Mutating a minibinder against DNA polymerase III subunit chi

The target is DNA polymerase III subunit chi from an Acidobacteriota bacterium.

Target sequence: MSSCIFHDTGAERRDPCLFGIVESALSRRERVLIYADGEARAADIDRMLWVLKQESFLPHRVMREEDRDAEIPVAIVTVEINPAQAGILIADGHCGLDFAVRFRVIHEFVTRTSPGVHQACRERYRAYRSRQVAVEHLREG

Starting binder sequence: MKKKEPFTPEDLREIMEILRELGIPADPERPSYTQLSRLPASAQRVLARAYREPGYTKAQIEEELREALA

Predicted structure:
């Protein structure tokens, strides 16, 4: 059974929230897949993980279809693949629902910047519920 | 005071050069964090620690990377 959490953040709080999810998952020895919208965003997340957690480093990698390295606990992808066999998805980009529901825990983001973002998130919320995914909404300040 | 980048542009170039000397594909002319993330987890940990601690020499970094990549 899958569960989904929608993280409702201000723009400046989104990346710290993403990092906190990764750190929490790894403290429980769980593997994480981060779905990024495009290579530029994937590179930003890659850099952020080097920069934002300097005291406790988290090995990570932007992975492509040919990557099969299970030793990396955090995979960043721009296509719908799960080479790290992660149970936790961080949907920084909006991946397809058929892919997302394969994960035990799904993290979605709602960033309070425009009305169109809220409608798209509302549609995804209903779609998860129609798949009997437990959905929670967390306001992050 | 905000934390600065863990690697300066010179640090990244130095790392790329060390990696090439160890036989790992790397581009010192276009250094990037993504090239570091292609390394095994053990090597990533070496780099994250070595450039944060004072007193690490280039030779020590190269030696630890060689071990981590072996």
């Amino acid at each position: 059974m899958s569960s989904c959490i929608f993280h409702d953040t201000g723009a400046e709080r989104r990346d710290p929230c993403l990092f906190g999810i990764v750190e929490s998952a790894l403290s429980r020895r769980e593997r994480v897949l981060i779905y990024a919208d495009g290579e530029a965003r994937a590179a930003d997340i890659d850099r952020m993980l080097w920069v934002l957690k300097q005291e406790s480093f988290l090995p990570h990698r932007v992975m492509r279809e040919e990557d099969r390295d299970a030793e990396i606990p955090v995979a960043i992808v721009t296509v719908e693949i799960n080479p790290a066999q992660a149970g936790i998805l961080i949907a920084d980009g909006h991946c397809g629902l058929d892919f997302a529901v394969r994960f035990r825990v799904i993290h979605e983001f709602v960033t309070r910047t425009s009305p169109g973002v809220h409608q798209a998130c509302r549609e995804r919320y209903r779609a998860y519920r129609s798949r009997q995914v437990a959905v929670e909404h967390l306001r992050e300040g | 005071m905000k934390k600065k980048e863990p690697f300066t542009p010179e640090d990244l170039r130095e790392i790329m050069e060390i990696l090439r000397e160890l036989g790992i594909p790397a581009d010192p002319e276009r250094p990037s964090y993504t090239q570091l993330s292609r390394l095994p987890a053990s090597a990533q940990r070496v780099l994250a620690r070595a450039y944060r601690e004072p007193g690490y020499t280039k030779a020590q970094i190269e030696e630890e990377l060689r071990e981590a990549l072996a």

All structures and binding outcomes here come from computer prediction, and none is measured.

The first design carries Y51M, and in silico its affinity improves over the starting binder. Y51, in the binder's third helix, has no steady contact with the target, whereas methionine packs against target W50. The flexible, nonpolar chain probably fits that indole ring better, even though binder E5 loses its salt bridge to target R47 and binder F7 leaves W50. This design becomes the parent sequence.

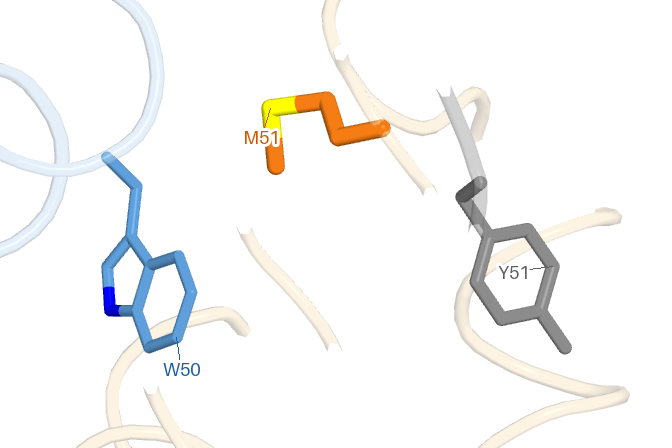
Y51M beside target W50, with the old side chain in gray, the new one in orange and target residues in blue. Dashes in these pictures mark polar contacts in a single prediction; a bond that most other predictions lack is treated as absent in the text.

Once S37P is introduced, the predicted interaction weakens sharply. S37, in the second helix, hydrogen bonds to target D46, W50 and H60, rests against H60, and makes a backbone hydrogen bond to R61. Proline has neither a hydroxyl nor a backbone NH, which may be why no reliable binding mode emerges. The parent keeps serine.

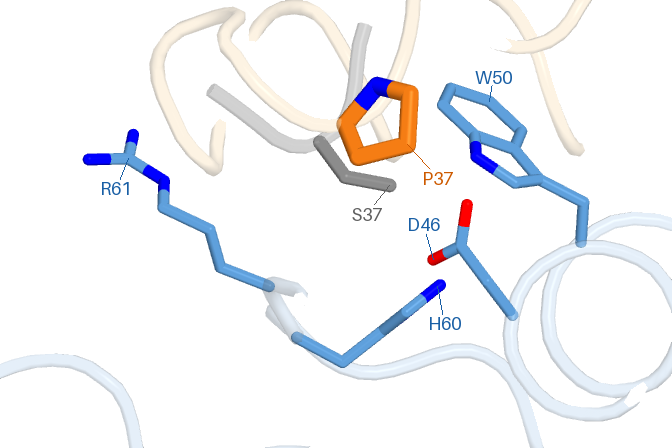
S37P with target D46, W50, H60 and R61.

The complex bearing R52P is likely looser than the parent's. R52, in the third helix, hydrogen bonds to the backbone of target W50. Proline makes no lasting contact and may also distort the helix. Binder E5 regains its salt bridge to target R47, evidently without making up the difference, so R52 stays.

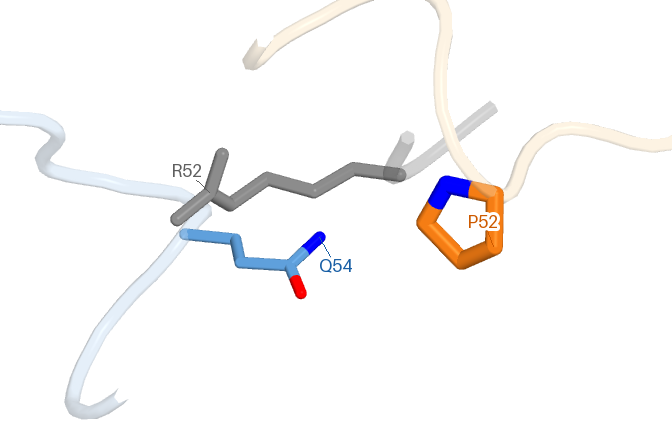
R52P near target Q54, with the old binder overlaid on the new pose.

Basically, A41L pushes predicted binding far downward. A41, in the third helix, sits against target P59. Leucine reaches target I72 as well, but the binder shifts. Its N-terminal loop gains contacts, while S37 loses its packing on target H60 and its backbone bond to R61, and binder R45 leaves P59. Leucine seems to fit only at its neighbors' expense and is dropped.

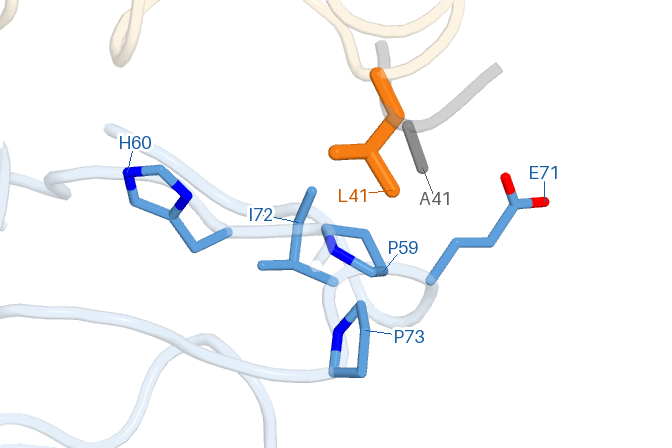
A41L with target P59, H60, E71, I72 and P73.

If the binder is given R45N, it is expected to bind much less strongly. R45, also in the third helix, packs against target P59, and with asparagine there is no dependable placement of the binder. The likely reason is that a short polar side chain cannot replace arginine's long aliphatic stem. R45 is retained.

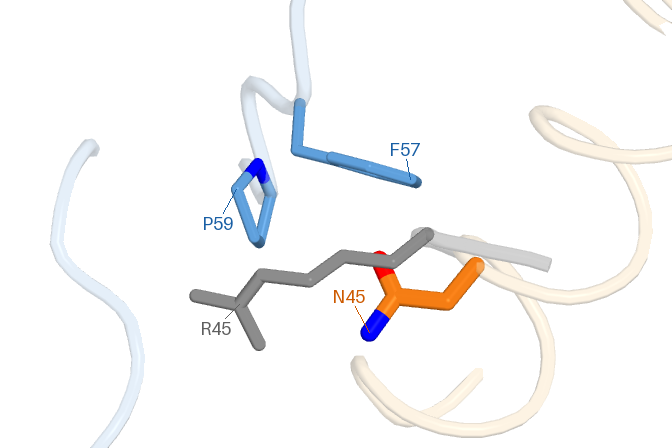
R45N beside target F57 and P59.

In silico, the affinity of the P6V, L36N and R38Y design falls far below the parent's. P6, in the N-terminal loop, normally touches target V51. In the second helix, L36 packs against target W50, and R38 makes a backbone bond to target R61 while lying near the like charge of R64. The variant has no convincing bound structure and is discarded. Polar asparagine looks a poor partner for W50, but this design cannot separate the mutations.

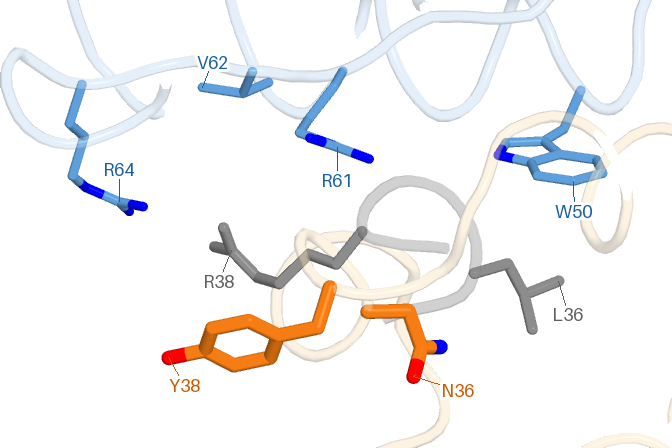
R38Y and L36N with target W50, R61, V62 and R64, the variant overlaid on the earlier design's pose.

Once Y33W, A48P and R52E go in together, the modelled interaction becomes much weaker. In the parent, second-helix Y33 lies against target R47, W50 and V51, third-helix A48 touches target F57, and both Y33 and R52 hydrogen bond with W50. The binder now finds no trustworthy position. A larger ring, a helix-breaking proline or a reversed charge could each contribute, and none is kept.

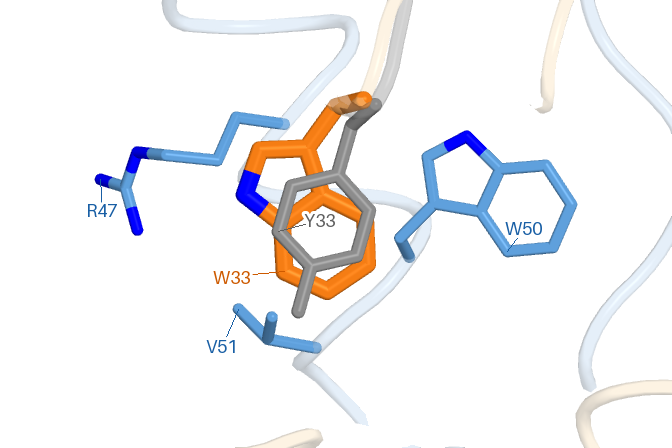
Y33W with target R47, W50 and V51.

The complex with K4D, S37H and R45I is likely far looser than the parent's. K4, in the N-terminal loop, only grazes target K53, but S37 holds the hydrogen bond network around target D46, W50 and H60, and R45 rests on P59. The model cannot settle on a complex. Crowding by histidine is a plausible cause, though not an isolated one, and the parent is unchanged.

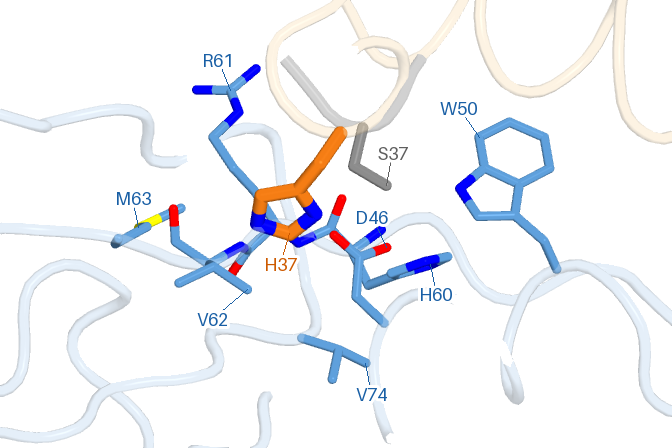
S37H among target D46, W50, H60 and R61, the variant overlaid on the earlier design's pose.

Basically, combining K4Y, T34S and L36M pushes predicted binding upward. Where lysine hardly meets target K53, tyrosine packs against V51 and K53 and hydrogen bonds to the backbone of W50 and V51. In the second helix, S34 only brushes target D46, as threonine does, and M36 takes over leucine's contact with W50. Tyrosine changes the contacts most visibly, but the gain belongs to the set. All three enter the parent sequence.

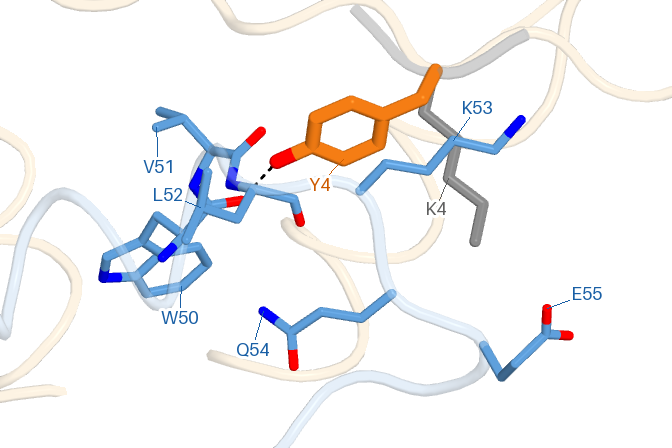
K4Y with target W50, V51, K53 and Q54.

If R38Y is made on its own, the binder is predicted to bind much less strongly. In this parent, R38 forms a salt bridge with target D67 and a hydrogen bond to the backbone of V62. Tyrosine loses both, keeping only the packing and backbone bond with target R61. Arginine's polar contacts apparently outweigh any repulsion from R61, so it stays.

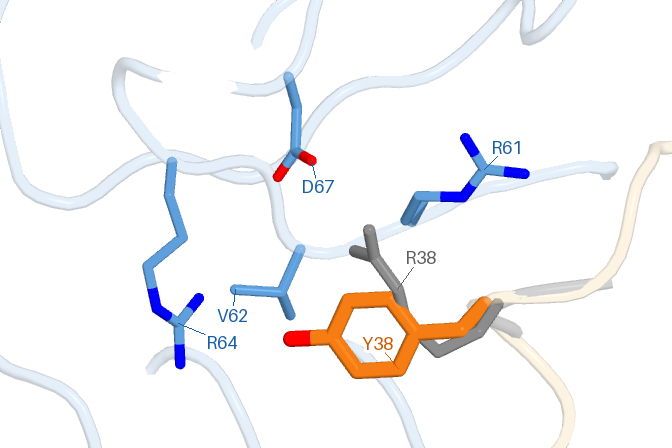
R38Y with target R61, V62, R64 and D67.

In silico, S37E lowers affinity steeply relative to the parent and leaves no credible bound arrangement. Glutamate is longer than serine, cannot replace it as a hydrogen bond donor, and brings negative charge toward target D46. Together with the proline result, this suggests that the pocket by target W50 and H60 needs a small hydroxyl. S37 remains.

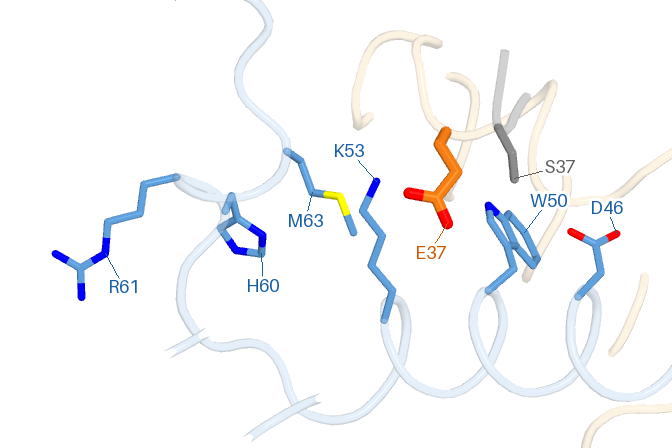
S37E with target D46, W50, H60 and R61.

Once R38F is introduced, the computed interaction weakens greatly, and the binder's placement becomes uncertain. Like tyrosine, phenylalanine has no positive charge for target D67, and it offers no donor for the V62 backbone. The chance to pack a ring against target R61 seems inadequate compensation, and the mutation is dropped.

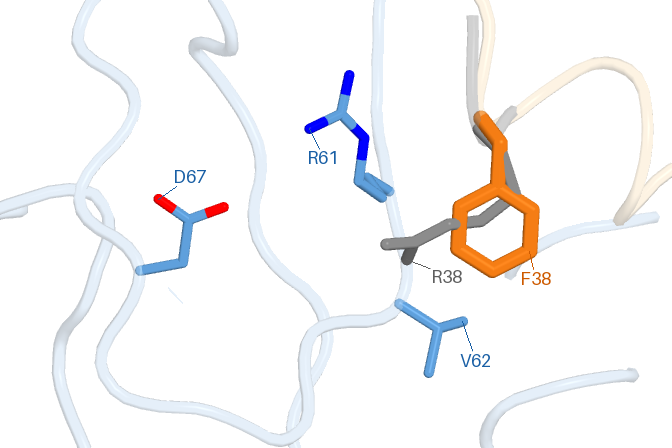
R38F with target R61, V62 and D67.

The complex bearing P6V, L39M and A48L is likely much looser than the parent's. P6 ordinarily touches target V51, L39 in the loop after the second helix makes a backbone bond to target R61, and A48 sits against F57. No reliable structure shows what happens to these contacts. Leucine may be too bulky beside F57, but the cause is unresolved and all three are discarded.

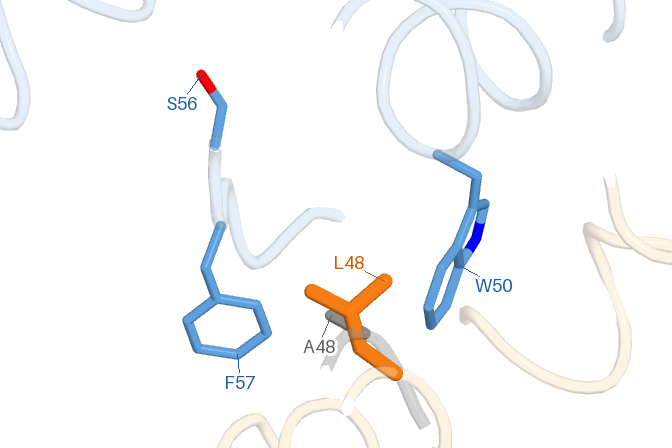
A48L with target W50, S56 and F57.

Basically, A41I pushes predicted binding upward. Alanine touches only target P59, whereas isoleucine also packs against F57 and I72, with no contacts lost elsewhere. Since leucine is the same size and fares badly, shape is the likely explanation: branching closer to the backbone may fill this hydrophobic patch without displacing the binder. I41 joins the parent sequence.

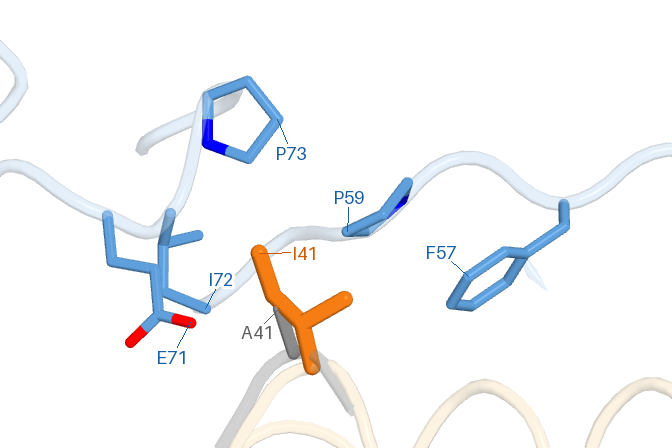
A41I with target F57, P59, E71, I72 and P73.

If the binder takes Y4E, I41L and R45M, it is expected to bind far less strongly. Glutamate gives up tyrosine's packing on target V51, K53 and Q54. L41 keeps isoleucine's partners and adds target E71, while M45 touches target F57, as R45 does in this parent. Elsewhere, binder R38 stops packing on target R61, and binder Q44 loses its bond to the H60 backbone. The damage may come from several places, and the parent is retained.

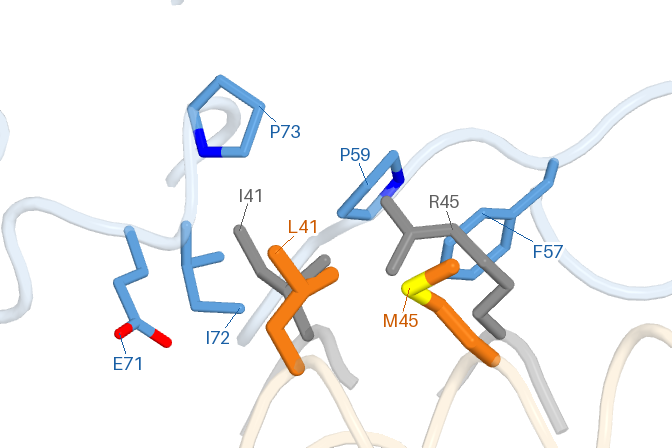
I41L and R45M with target F57, P59, E71, I72 and P73.

In silico, the Y4K, I41L and M51S design has far lower affinity than the parent. K4 trades tyrosine's packing for a backbone bond to target Q54, L41 loses target F57, and S51 leaves target W50 and merely skims Q54. Binder E5, P6 and S34 gain contacts, but Y33 loses target V51, and S37 loses its H60 packing and R61 backbone bond. The changes at S37 echo A41L alone, hinting that leucine contributes. None is carried forward.

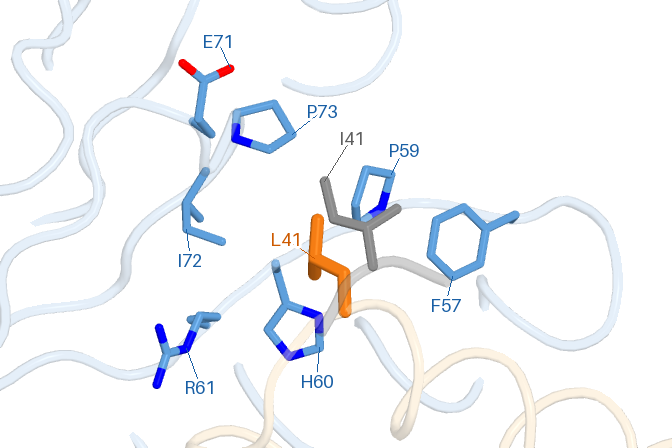
I41L with target F57, P59, H60, R61 and I72.

Once E62K is introduced, the predicted interaction persists essentially unaltered. This position lies in the binder's fourth helix, and neither glutamate nor lysine makes steady contact with the target, which probably explains why reversing the charge matters so little. The parent keeps E62.

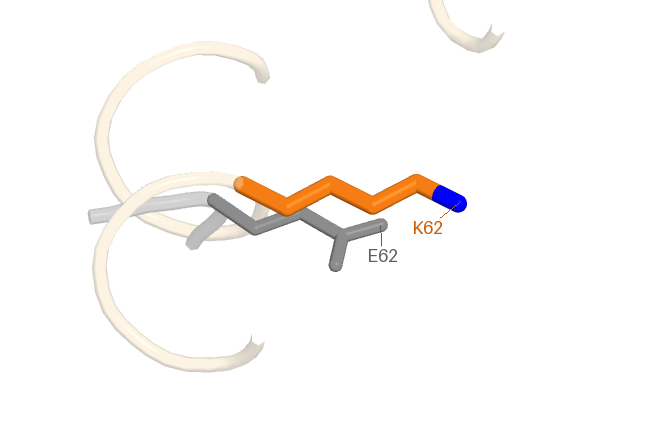
E62K, with no target residue close enough to be drawn.

The complex bearing M51A is likely far looser than the parent's, with no well-defined binding mode. M51 packs against target W50, and alanine is presumably too short to reach it. Bulk alone does not seem to be the answer either, since the original tyrosine makes no steady contact. Methionine stays.

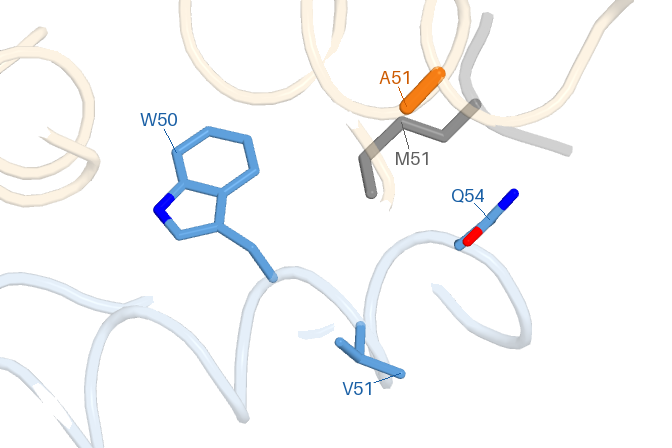
M51A with target W50, V51 and Q54.

Basically, R45K leaves predicted binding about where it is. Lysine packs against target F57 just as arginine does. Given the asparagine result, this suggests that a long stem, perhaps helped by positive charge, matters more than the guanidinium group itself. With no clear gain, R45 is kept.

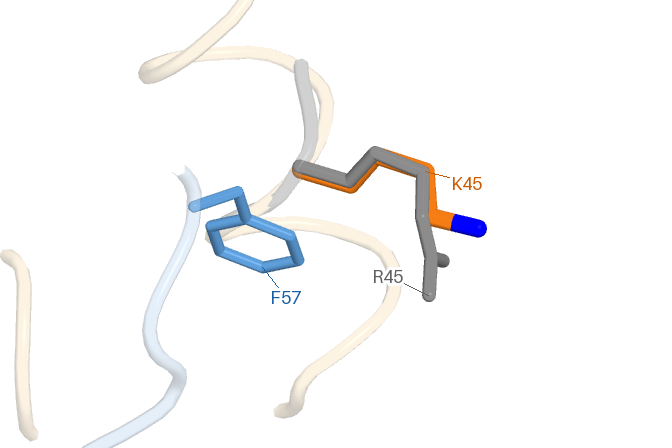
R45K beside target F57.

The best design overall is the parent sequence established by A41I, which also carries K4Y, T34S, L36M and Y51M. It has a confidently modelled interface and is predicted to bind far better than the starting binder.

Final binder sequence: MKKYEPFTPEDLREIMEILRELGIPADPERPSYSQMSRLPISAQRVLARAMREPGYTKAQIEEELREALA

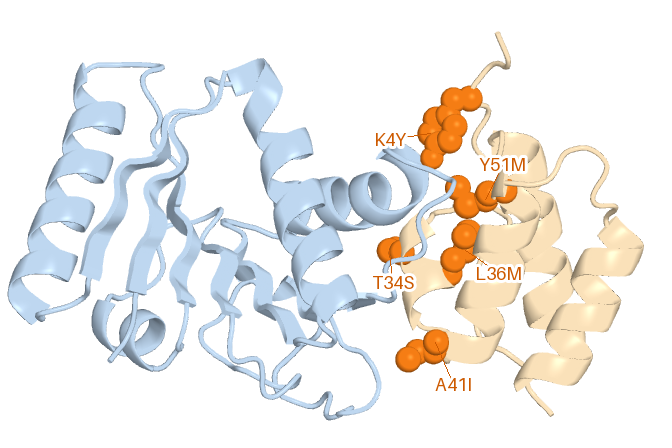
The whole final complex, with the target in pale blue, the binder in pale orange and side chains that differ from the start as orange spheres.

The predictions favor a binder that surrounds target W50 and covers the neighboring F57, P59 and I72 patch. Binder Y33, M36, Q44 and M51 pack around W50, with flexible methionine preferred at 51. On the patch, the preference is for isoleucine at 41 and arginine or lysine at 45, with A48 also resting against F57. Tyrosine at 4 covers target V51, K53 and Q54, though its benefit is only seen alongside other mutations.

The favored polar anchors are a small serine at 37, bonding to target D46, W50 and H60, and arginine at 38, reaching target D67 and the V62 backbone. Backbone bonds from binder residues 37 to 39 tie this segment to target R61.

The predictions argue against proline or glutamate at 37, aromatic rings at 38, leucine at 41, asparagine at 45, alanine at 51 and proline at 52. New peripheral contacts, such as the salt bridge from binder E5 to target R47, do not appear to make up for disturbing these central positions.